# Fitting a nanobody to a Streptomyces DUF7848 protein

The target was a Streptomyces protein containing DUF7848, a domain of unknown function, and the sequence used may be just one domain of it.

Target: MSVRSRMQFVHWSLSIDPDDGTPAYEAACTTCDATSGPSADKRTPELWCLRHAGRTGHTGFRATITTLFRAAPLEGPRPP

Starting nanobody: QVQLVESGGGLVQPRGSLRLSCAASGFTSGIRVVSWYRQAPGKEREMVSTIFMGDGTTNYSDSVKGRFTISRDNAKNTVYLHMNSLKPEDTAVYYCNAIYRGITPWGQGTQVTVSS

A model of the two together, with the target as the first chain:
């Protein structure tokens, strides 16, 4: 058998998920735990923070950015 | 193209219940996130609940924790908001949105009115 066992050489690549690699952006107030909710546009939670600060006087926010990774096994070099 | 349609709003007495639906159509791959928001007259829109479709993680605002439940029916491409123990302060237009392929589509909203 000329083919080496791929299981002995399985390596993984990691990439941003090609179907939905766009980050989800969200902000939460660290004083009252109110949140902007997730958005595909980073400006939405930023504007939410400014409006929240204006209404409440709360000035601390936790920003969360979530993306999706996709892992794929690498095939070793192999002539066709 | 992609479309979200809310339904299930109406007039209900305090301590009553409603189920809102967010029906999705035109999506060719999975939706990443669905969220419910509400906006009462004279107030800013606020997040109510979120479901991350990949692992089913849910989040709720403090004002609705223990009273509202978000759930999904993948066969119907629909996300629900089960609203129990309703209060007059829950009166608002309820909107759903989604994160899908780098965009955030919104529905047109459904009115919920809890009589005082």
């Amino acid at each position: 058998m000329s083919v080496r066992s791929r299981m002995q050489f399985v390596h993984w690549s990691l990439s941003i998920d090609p179907d939905d690699g766009t980050p989800a952006y969200e902000a939460a107030c660290t004083t009252c735990d109110a949140t902007s909710g997730p958005s595909a546009d980073k400006r939405t939670p930023e504007l939410w923070c400014l409006r929240h600060a204006g209404r409440t006087g709360h000035t601390g926010f936790r920003a969360t950015i979530t993306t999706l990774f996709r892992a794929a096994p690498l095939e070793g070099p192999r002539p066709p | 193209q992609v479309q979200l349609v809310e339904s299930g709003g109406g007039l209900v007495q305090p301590r009553g219940s409603l189920r809102l639906s967010c029906a999705a159509s035109g999506f060719t791959s999975g939706i990443r996130v669905v969220s419910w928001y509400r906006q009462a007259p004279g107030k800013e829109r606020e997040m109510v609940s979120t479901i991350f479709m990949g692992d089913g993680t849910t989040n709720y605002s403090d004002s609705v924790k223990g009273r509202f439940t978000i759930s999904r029916d993948n066969a119907k491409n629909t996300v629900y908001l089960h609203m129990n123990s309703l209060k007059p302060e829950d009166t608002a237009v309820y909107y759903c949105n989604a994160i899908y392929r780098g965009i955030t589509p919104w529905g047109q909203g459904t009115q919920v009115t809890v009589s005082s």

The site on the target was mostly loop: an acidic stretch from Pro18 to Pro23, a run from Thr35 to Ala40, and a patch around Thr66 and Leu68, along with Ala24 on a strand and Arg51 and Arg55 in a helix. Numbering is sequential along each chain, without an antibody scheme.

The structures and binding effects described here may be plausible, but all were computed and none measured. At each step, a script made one or two swaps in the incumbent, the best nanobody so far.

## CDR3 and the target's Pro38 to Ala40 loop

The first step was Ile99Tyr, in CDR3, where the isoleucine rested against the target's Ala24, Pro38, Ser39 and Ala40. Computed binding went down sharply. No reliable complex emerged, suggesting that an aromatic ring was too large for this spot.

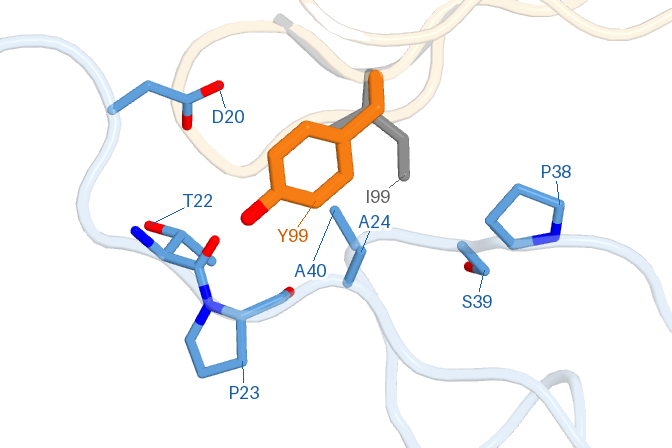
Ile99Tyr laid onto the incumbent's pose near target Ala24 and Pro38 to Ala40, with the old side chain gray, the new one orange and target residues blue. Each close-up shows one of several predicted models, with close polar atoms joined by dashes; the description keeps to bonds found in a majority of the models.

Ile99Leu + Thr104Ser changed the same isoleucine and a CDR3 threonine that hydrogen-bonded to the backbone of target Ala40. The pair was predicted to weaken binding. Serine kept that bond, and the binder's Arg32 gained a salt bridge to target Asp20, but leucine lost touch with target Pro38. Its different branching may have fitted less well, though the swaps were not separated.

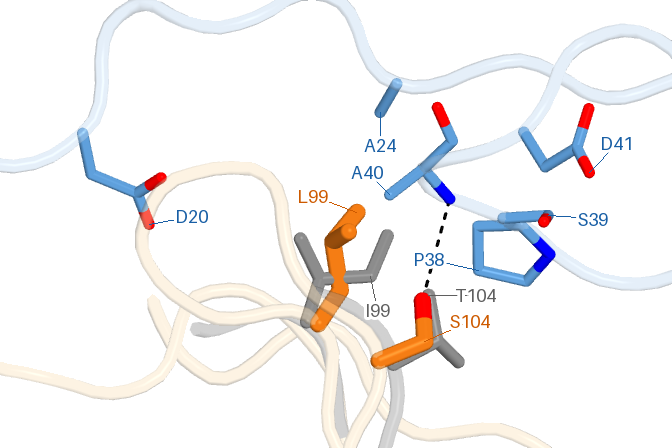
Ile99Leu + Thr104Ser beside target Ala24 and Pro38 to Ala40.

Ile99Trp put the largest side chain into that same four-residue nook. It was predicted to be very harmful. As with tyrosine, the model found no convincing pose, again pointing to a lack of room.

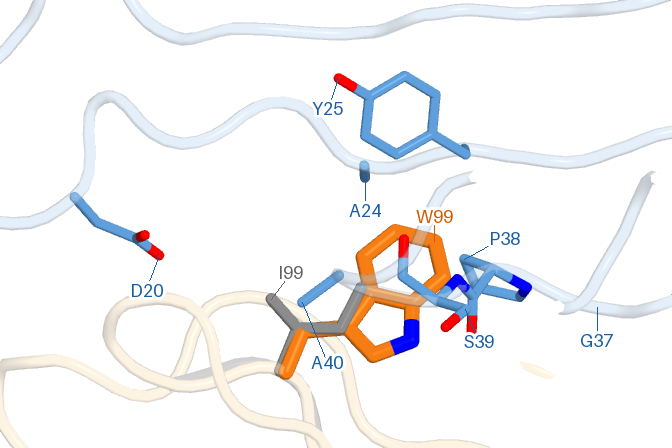
Ile99Trp laid onto the incumbent's pose near target Ala24 and Pro38 to Ala40.

## Around the target's acidic loop

Next came Arg32Gln, in CDR1. The arginine lay against target Asp20, Thr66 and Leu68 and hydrogen-bonded to the Thr66 backbone. Computed binding hardly moved, and the incumbent stayed. Glutamine touched target Asp20 and Thr22 and bonded to the Thr22 backbone instead, so one polar contact apparently stood in for another.

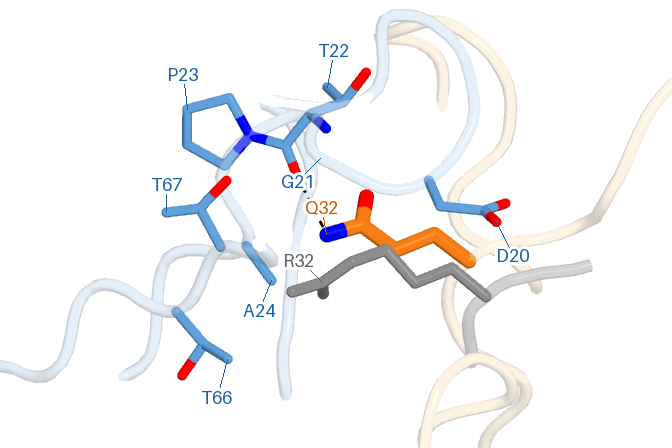
Arg32Gln among target Asp20, Thr22 and Thr66.

Arg101Tyr replaced a CDR3 residue that only brushed target Asp19. The swap was predicted to be harmless, but offered no gain and was not kept. Tyrosine grazed target Pro18, Asp19 and Thr22, probably too lightly to matter.

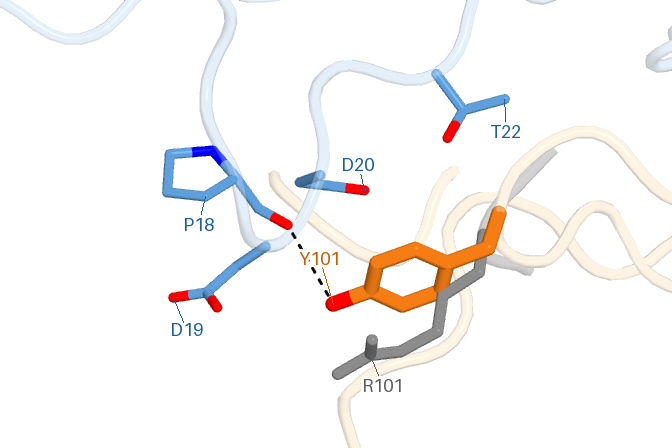
Arg101Tyr near target Pro18, Asp19 and Thr22.

Arg32Phe + Ile99Asp altered both the arginine by target Asp20 and the isoleucine against target Pro38. Computed binding went down steeply, leaving no dependable structure. Either swap could have been responsible: phenylalanine has no side-chain hydrogen bond to offer, and aspartate put a charge against a largely nonpolar surface.

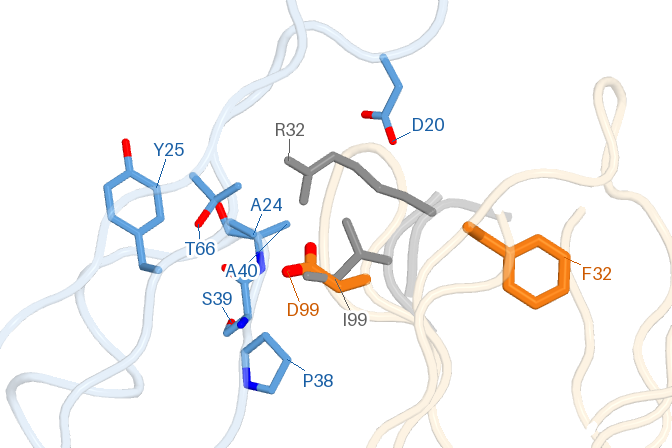
Arg32Phe + Ile99Asp laid onto the incumbent's pose near target Asp20, Thr66 and Pro38.

## CDR3 beside the target's Thr22 and Ala40

Ile103Pro changed a CDR3 residue that made only glancing contact with target Ala40. It was predicted to weaken binding severely, and no pose could be trusted. That faint contact hardly explains the loss; more likely, proline's rigid backbone distorted the loop.

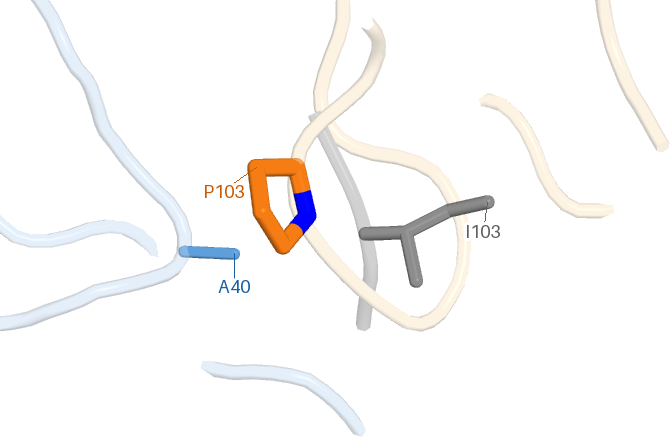
Ile103Pro beside target Ala40.

Gly102Arg + Ile103Trp enlarged that isoleucine and its neighbor, a glycine that skimmed target Thr22 and Ala40. Computed binding went down. Both new side chains still only skimmed the target, while the binder's Arg32 gained a salt bridge to target Asp20 and lost target Leu68. The extra bulk seemed to buy nothing.

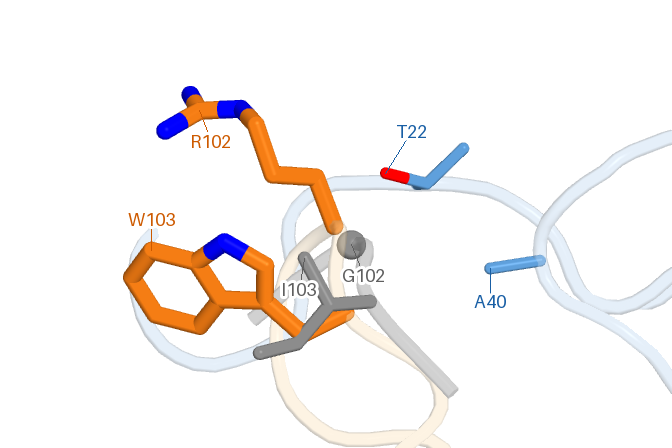
Gly102Arg + Ile103Trp near target Thr22 and Ala40.

## Where CDR1 and CDR3 meet the target

Val33Trp + Tyr100Trp replaced a CDR1 valine that sat on target Pro38 and a CDR3 tyrosine with no lasting target contact. This step was predicted to strengthen binding, and the variant became the incumbent.

Trp33 spanned target Ala24, Pro38 and Thr66, whereas Trp100 just reached target Asp20. The binder's Phe52 now met target Leu68, and its Arg101 formed a backbone hydrogen bond to target Asp20. In exchange, Arg32 lost its bond to target Thr66, and Ile99 left target Ala24. The broad ring of Trp33 looked like the main contributor, but neither swap was tested alone.

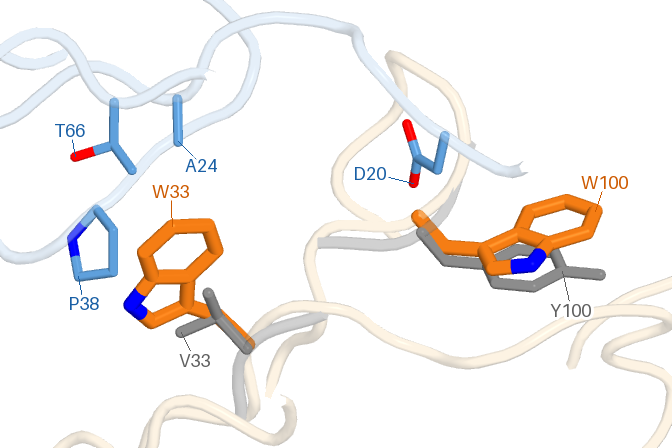
Val33Trp + Tyr100Trp with target Asp20, Ala24, Pro38 and Thr66.

The next step was Arg101Lys + Thr104Leu. By now Arg101 lay on target Asp20 and hydrogen-bonded to both it and the Asp19 backbone, while Thr104 still held the target's Ala40 backbone. The combination was predicted to be very harmful. Lysine kept only the backbone bond to Asp20, and leucine, lacking a hydroxyl, merely leaned on target Ser39. Losing hydrogen bonds at both places was the likely cost.

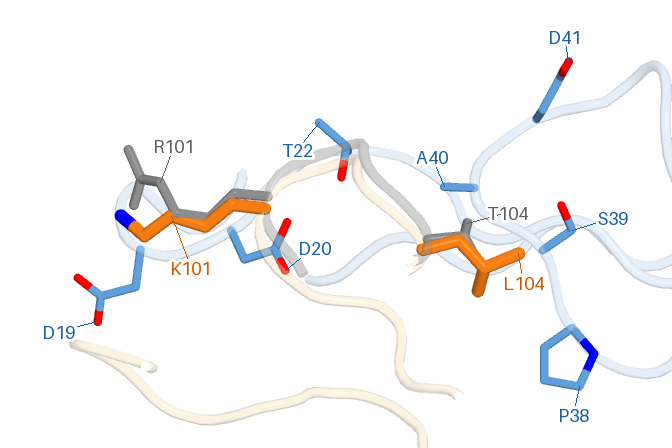
Arg101Lys + Thr104Leu near target Asp19, Asp20, Ser39 and Ala40.

Ser35Thr + Gly102Tyr involved a CDR1 serine at the edge of target Pro38 and the glycine, whose backbone now bonded to target Thr22. Computed binding went down a long way, with no credible complex. The turn may have needed glycine's flexibility, though threonine could also have crowded the interface.

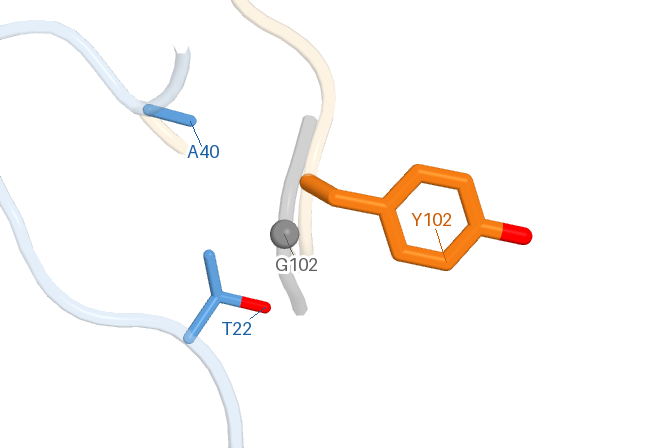
Gly102Tyr near target Thr22 and Ala40.

Ile99Val + Thr104Ser trimmed a carbon from both the isoleucine, now on target Pro38 and Ser39, and the threonine bonded to target Ala40. Computed binding went up, and both swaps were carried forward.

Val99 touched target Pro38, Ser39 and Ala40, and Ser104 kept the hydrogen bond. The binder's Arg32 traded a bond to the target's Asp20 backbone for one to Thr66, and its Met47 lost target Gly37. Smaller side chains may have let CDR3 settle beside Trp33. Thr104Ser had also appeared in the unsuccessful leucine variant, hinting that position 99 mattered, but the background had changed too.

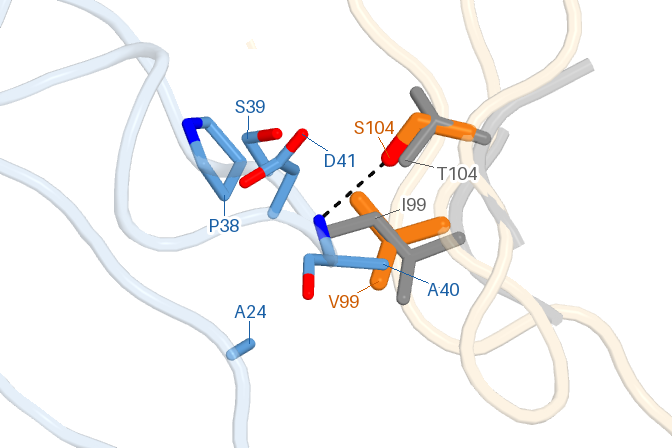
Ile99Val + Thr104Ser against target Pro38, Ser39 and Ala40.

## CDR1 and its reach

Arg32Asn shortened a residue that by then formed a salt bridge with target Asp20, touched Leu68 and bonded to the backbones of Thr22 and Thr66. The swap was predicted to be harmful. Asparagine only grazed Asp20 and Leu68, and the binder's Trp33 slipped off target Ala24 and Thr66, although Met47 regained target Gly37. Since the longer glutamine had been tolerated in the starting design, reach may have mattered as much as charge.

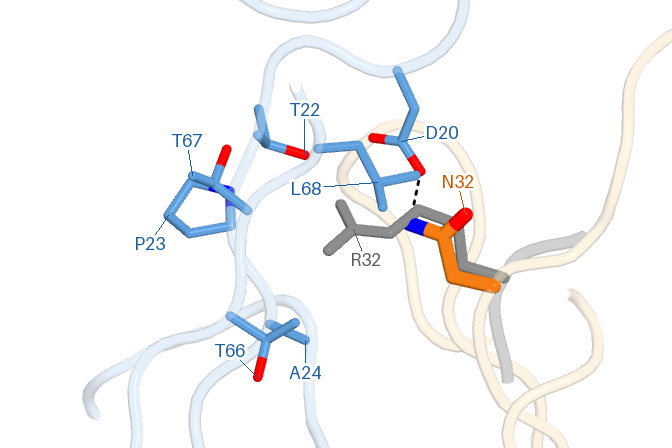
Arg32Asn among target Asp20, Thr22, Thr66 and Leu68.

Val34Thr changed a CDR1 residue that had no consistent contact with the target. Computed binding stayed about level, so valine remained. Threonine, similar in shape, made no steady contact either.

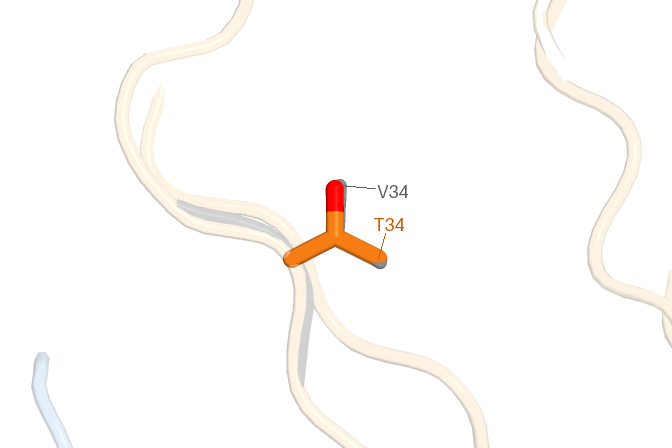
Val34Thr, with no target residue close enough to draw.

## The flanks at the target's Ala40 and Leu68

Ser104Phe replaced the hydroxyl-bearing residue that bonded to the backbone of target Ala40. It was predicted to weaken binding greatly, and no well-defined pose remained. The ring could not supply a side-chain hydrogen bond and was probably too bulky as well.

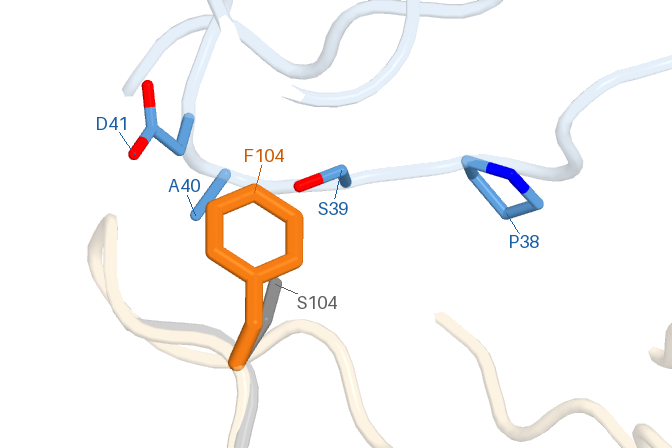
Ser104Phe laid onto the incumbent's pose near target Pro38 to Asp41.

Gly54Val added a side chain in CDR2, where glycine had made no regular contact with the target. The swap was predicted to be helpful and joined the incumbent. Valine lightly touched target Leu68, while the binder's Arg32 lost its bond to target Thr66. These contacts explain little, though a small hydrophobic touch or a stiffer loop might have helped.

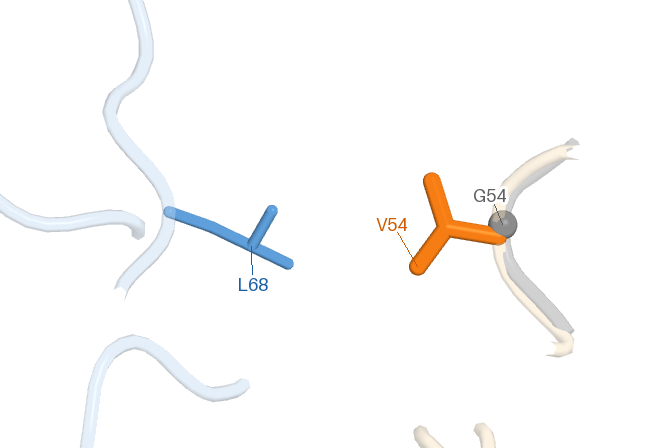
Gly54Val beside target Leu68.

## The hydrogen bonds to the target's Thr22 and Ala40

Arg32Leu + Gly102Arg changed two residues that hydrogen-bonded to target Thr22; the arginine also touched target Leu68 and paired with Asp20. Computed binding went down heavily. Leu32 kept only Leu68, and Arg102 rested on Thr22 without the backbone bond. The binder's Trp33 lost target Ala24 and Thr66, and Arg101 lost its backbone bond to target Asp20. New packing by the binder's Phe52 and Val54, on target Thr66 and Leu68 respectively, apparently could not replace the polar network.

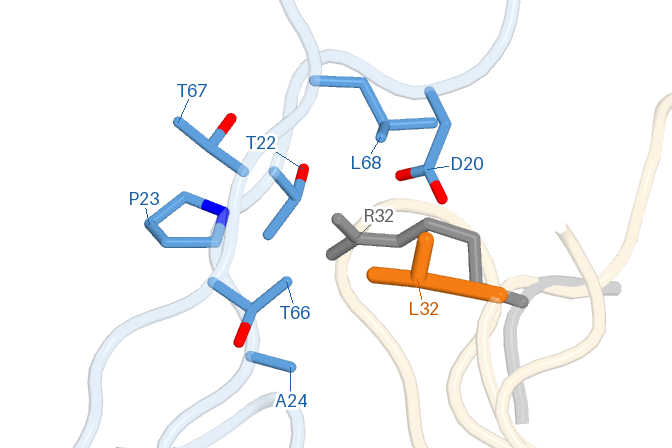
Arg32Leu among target Asp20, Thr22, Thr66 and Leu68.

Arg32Ala + Ser104Tyr altered the binder's links to target Asp20 and Thr22 on one side and Ala40 on the other. A large weakening of binding was predicted, with no reliable pose. Alanine could not reach the arginine's partners, and tyrosine presumably held its hydroxyl too far out, but their shares of the loss were unknown.

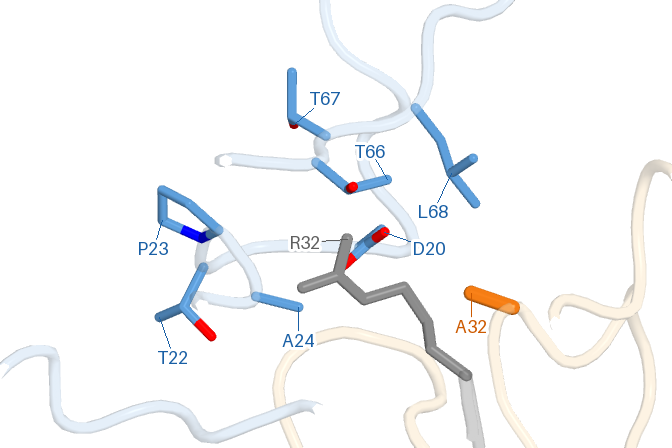
Arg32Ala among target Asp20, Thr22 and Leu68.

Gly102Thr + Ser104Gly swapped the CDR3 residues bonded to target Thr22 and Ala40. Together they were predicted to be very harmful, and the complex could not be modelled convincingly. Threonine may have strained the turn, while glycine removed the hydroxyl at position 104.

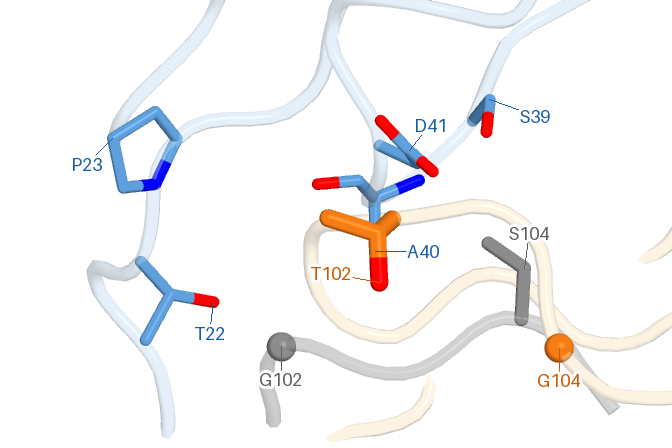
Gly102Thr + Ser104Gly laid onto the incumbent's pose near target Thr22, Ser39 and Ala40.

## The whole interface

The best design carried Val33Trp + Gly54Val + Ile99Val + Tyr100Trp + Thr104Ser. Its computed binding was far above that of the start, and its interface was modelled with confidence.

Final nanobody: QVQLVESGGGLVQPRGSLRLSCAASGFTSGIRWVSWYRQAPGKEREMVSTIFMVDGTTNYSDSVKGRFTISRDNAKNTVYLHMNSLKPEDTAVYYCNAVWRGISPWGQGTQVTVSS

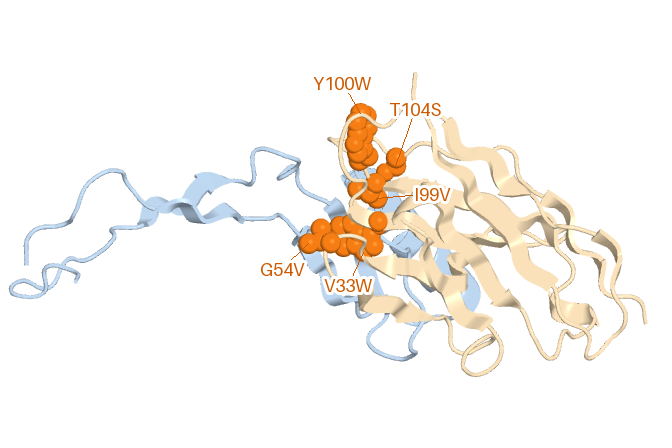
The final complex, with the target pale blue, the binder pale orange and the side chains that differ from the start as orange spheres.

The predictions favored a hydrophobic center ringed by hydrogen bonds. In the center, that meant tryptophan at binder position 33, across target Ala24, Pro38 and Thr66, and a compact, branched residue at 99, on target Pro38 to Ala40. The tryptophan arrived together with Trp100, so its credit remained an inference. Valine at 54, near target Leu68, was a helpful addition in its own right.

At the target's acidic loop, the predictions favored a long polar side chain at binder position 32, arginine in the best design, supported by Arg101 and the backbone of Gly102. Target Ala40 was best met by a small hydroxyl-bearing residue at 104. The framework contacts were never varied: the binder's Tyr37 bonded to the target's Ser36 backbone, and its Glu44 paired with target Arg51 and Arg55.

The clearest things to avoid were aromatic rings at binder positions 99 and 104, proline at 103 and the short asparagine at 32. Every variant that replaced Gly102 also lost computed binding, though always in company with a second swap.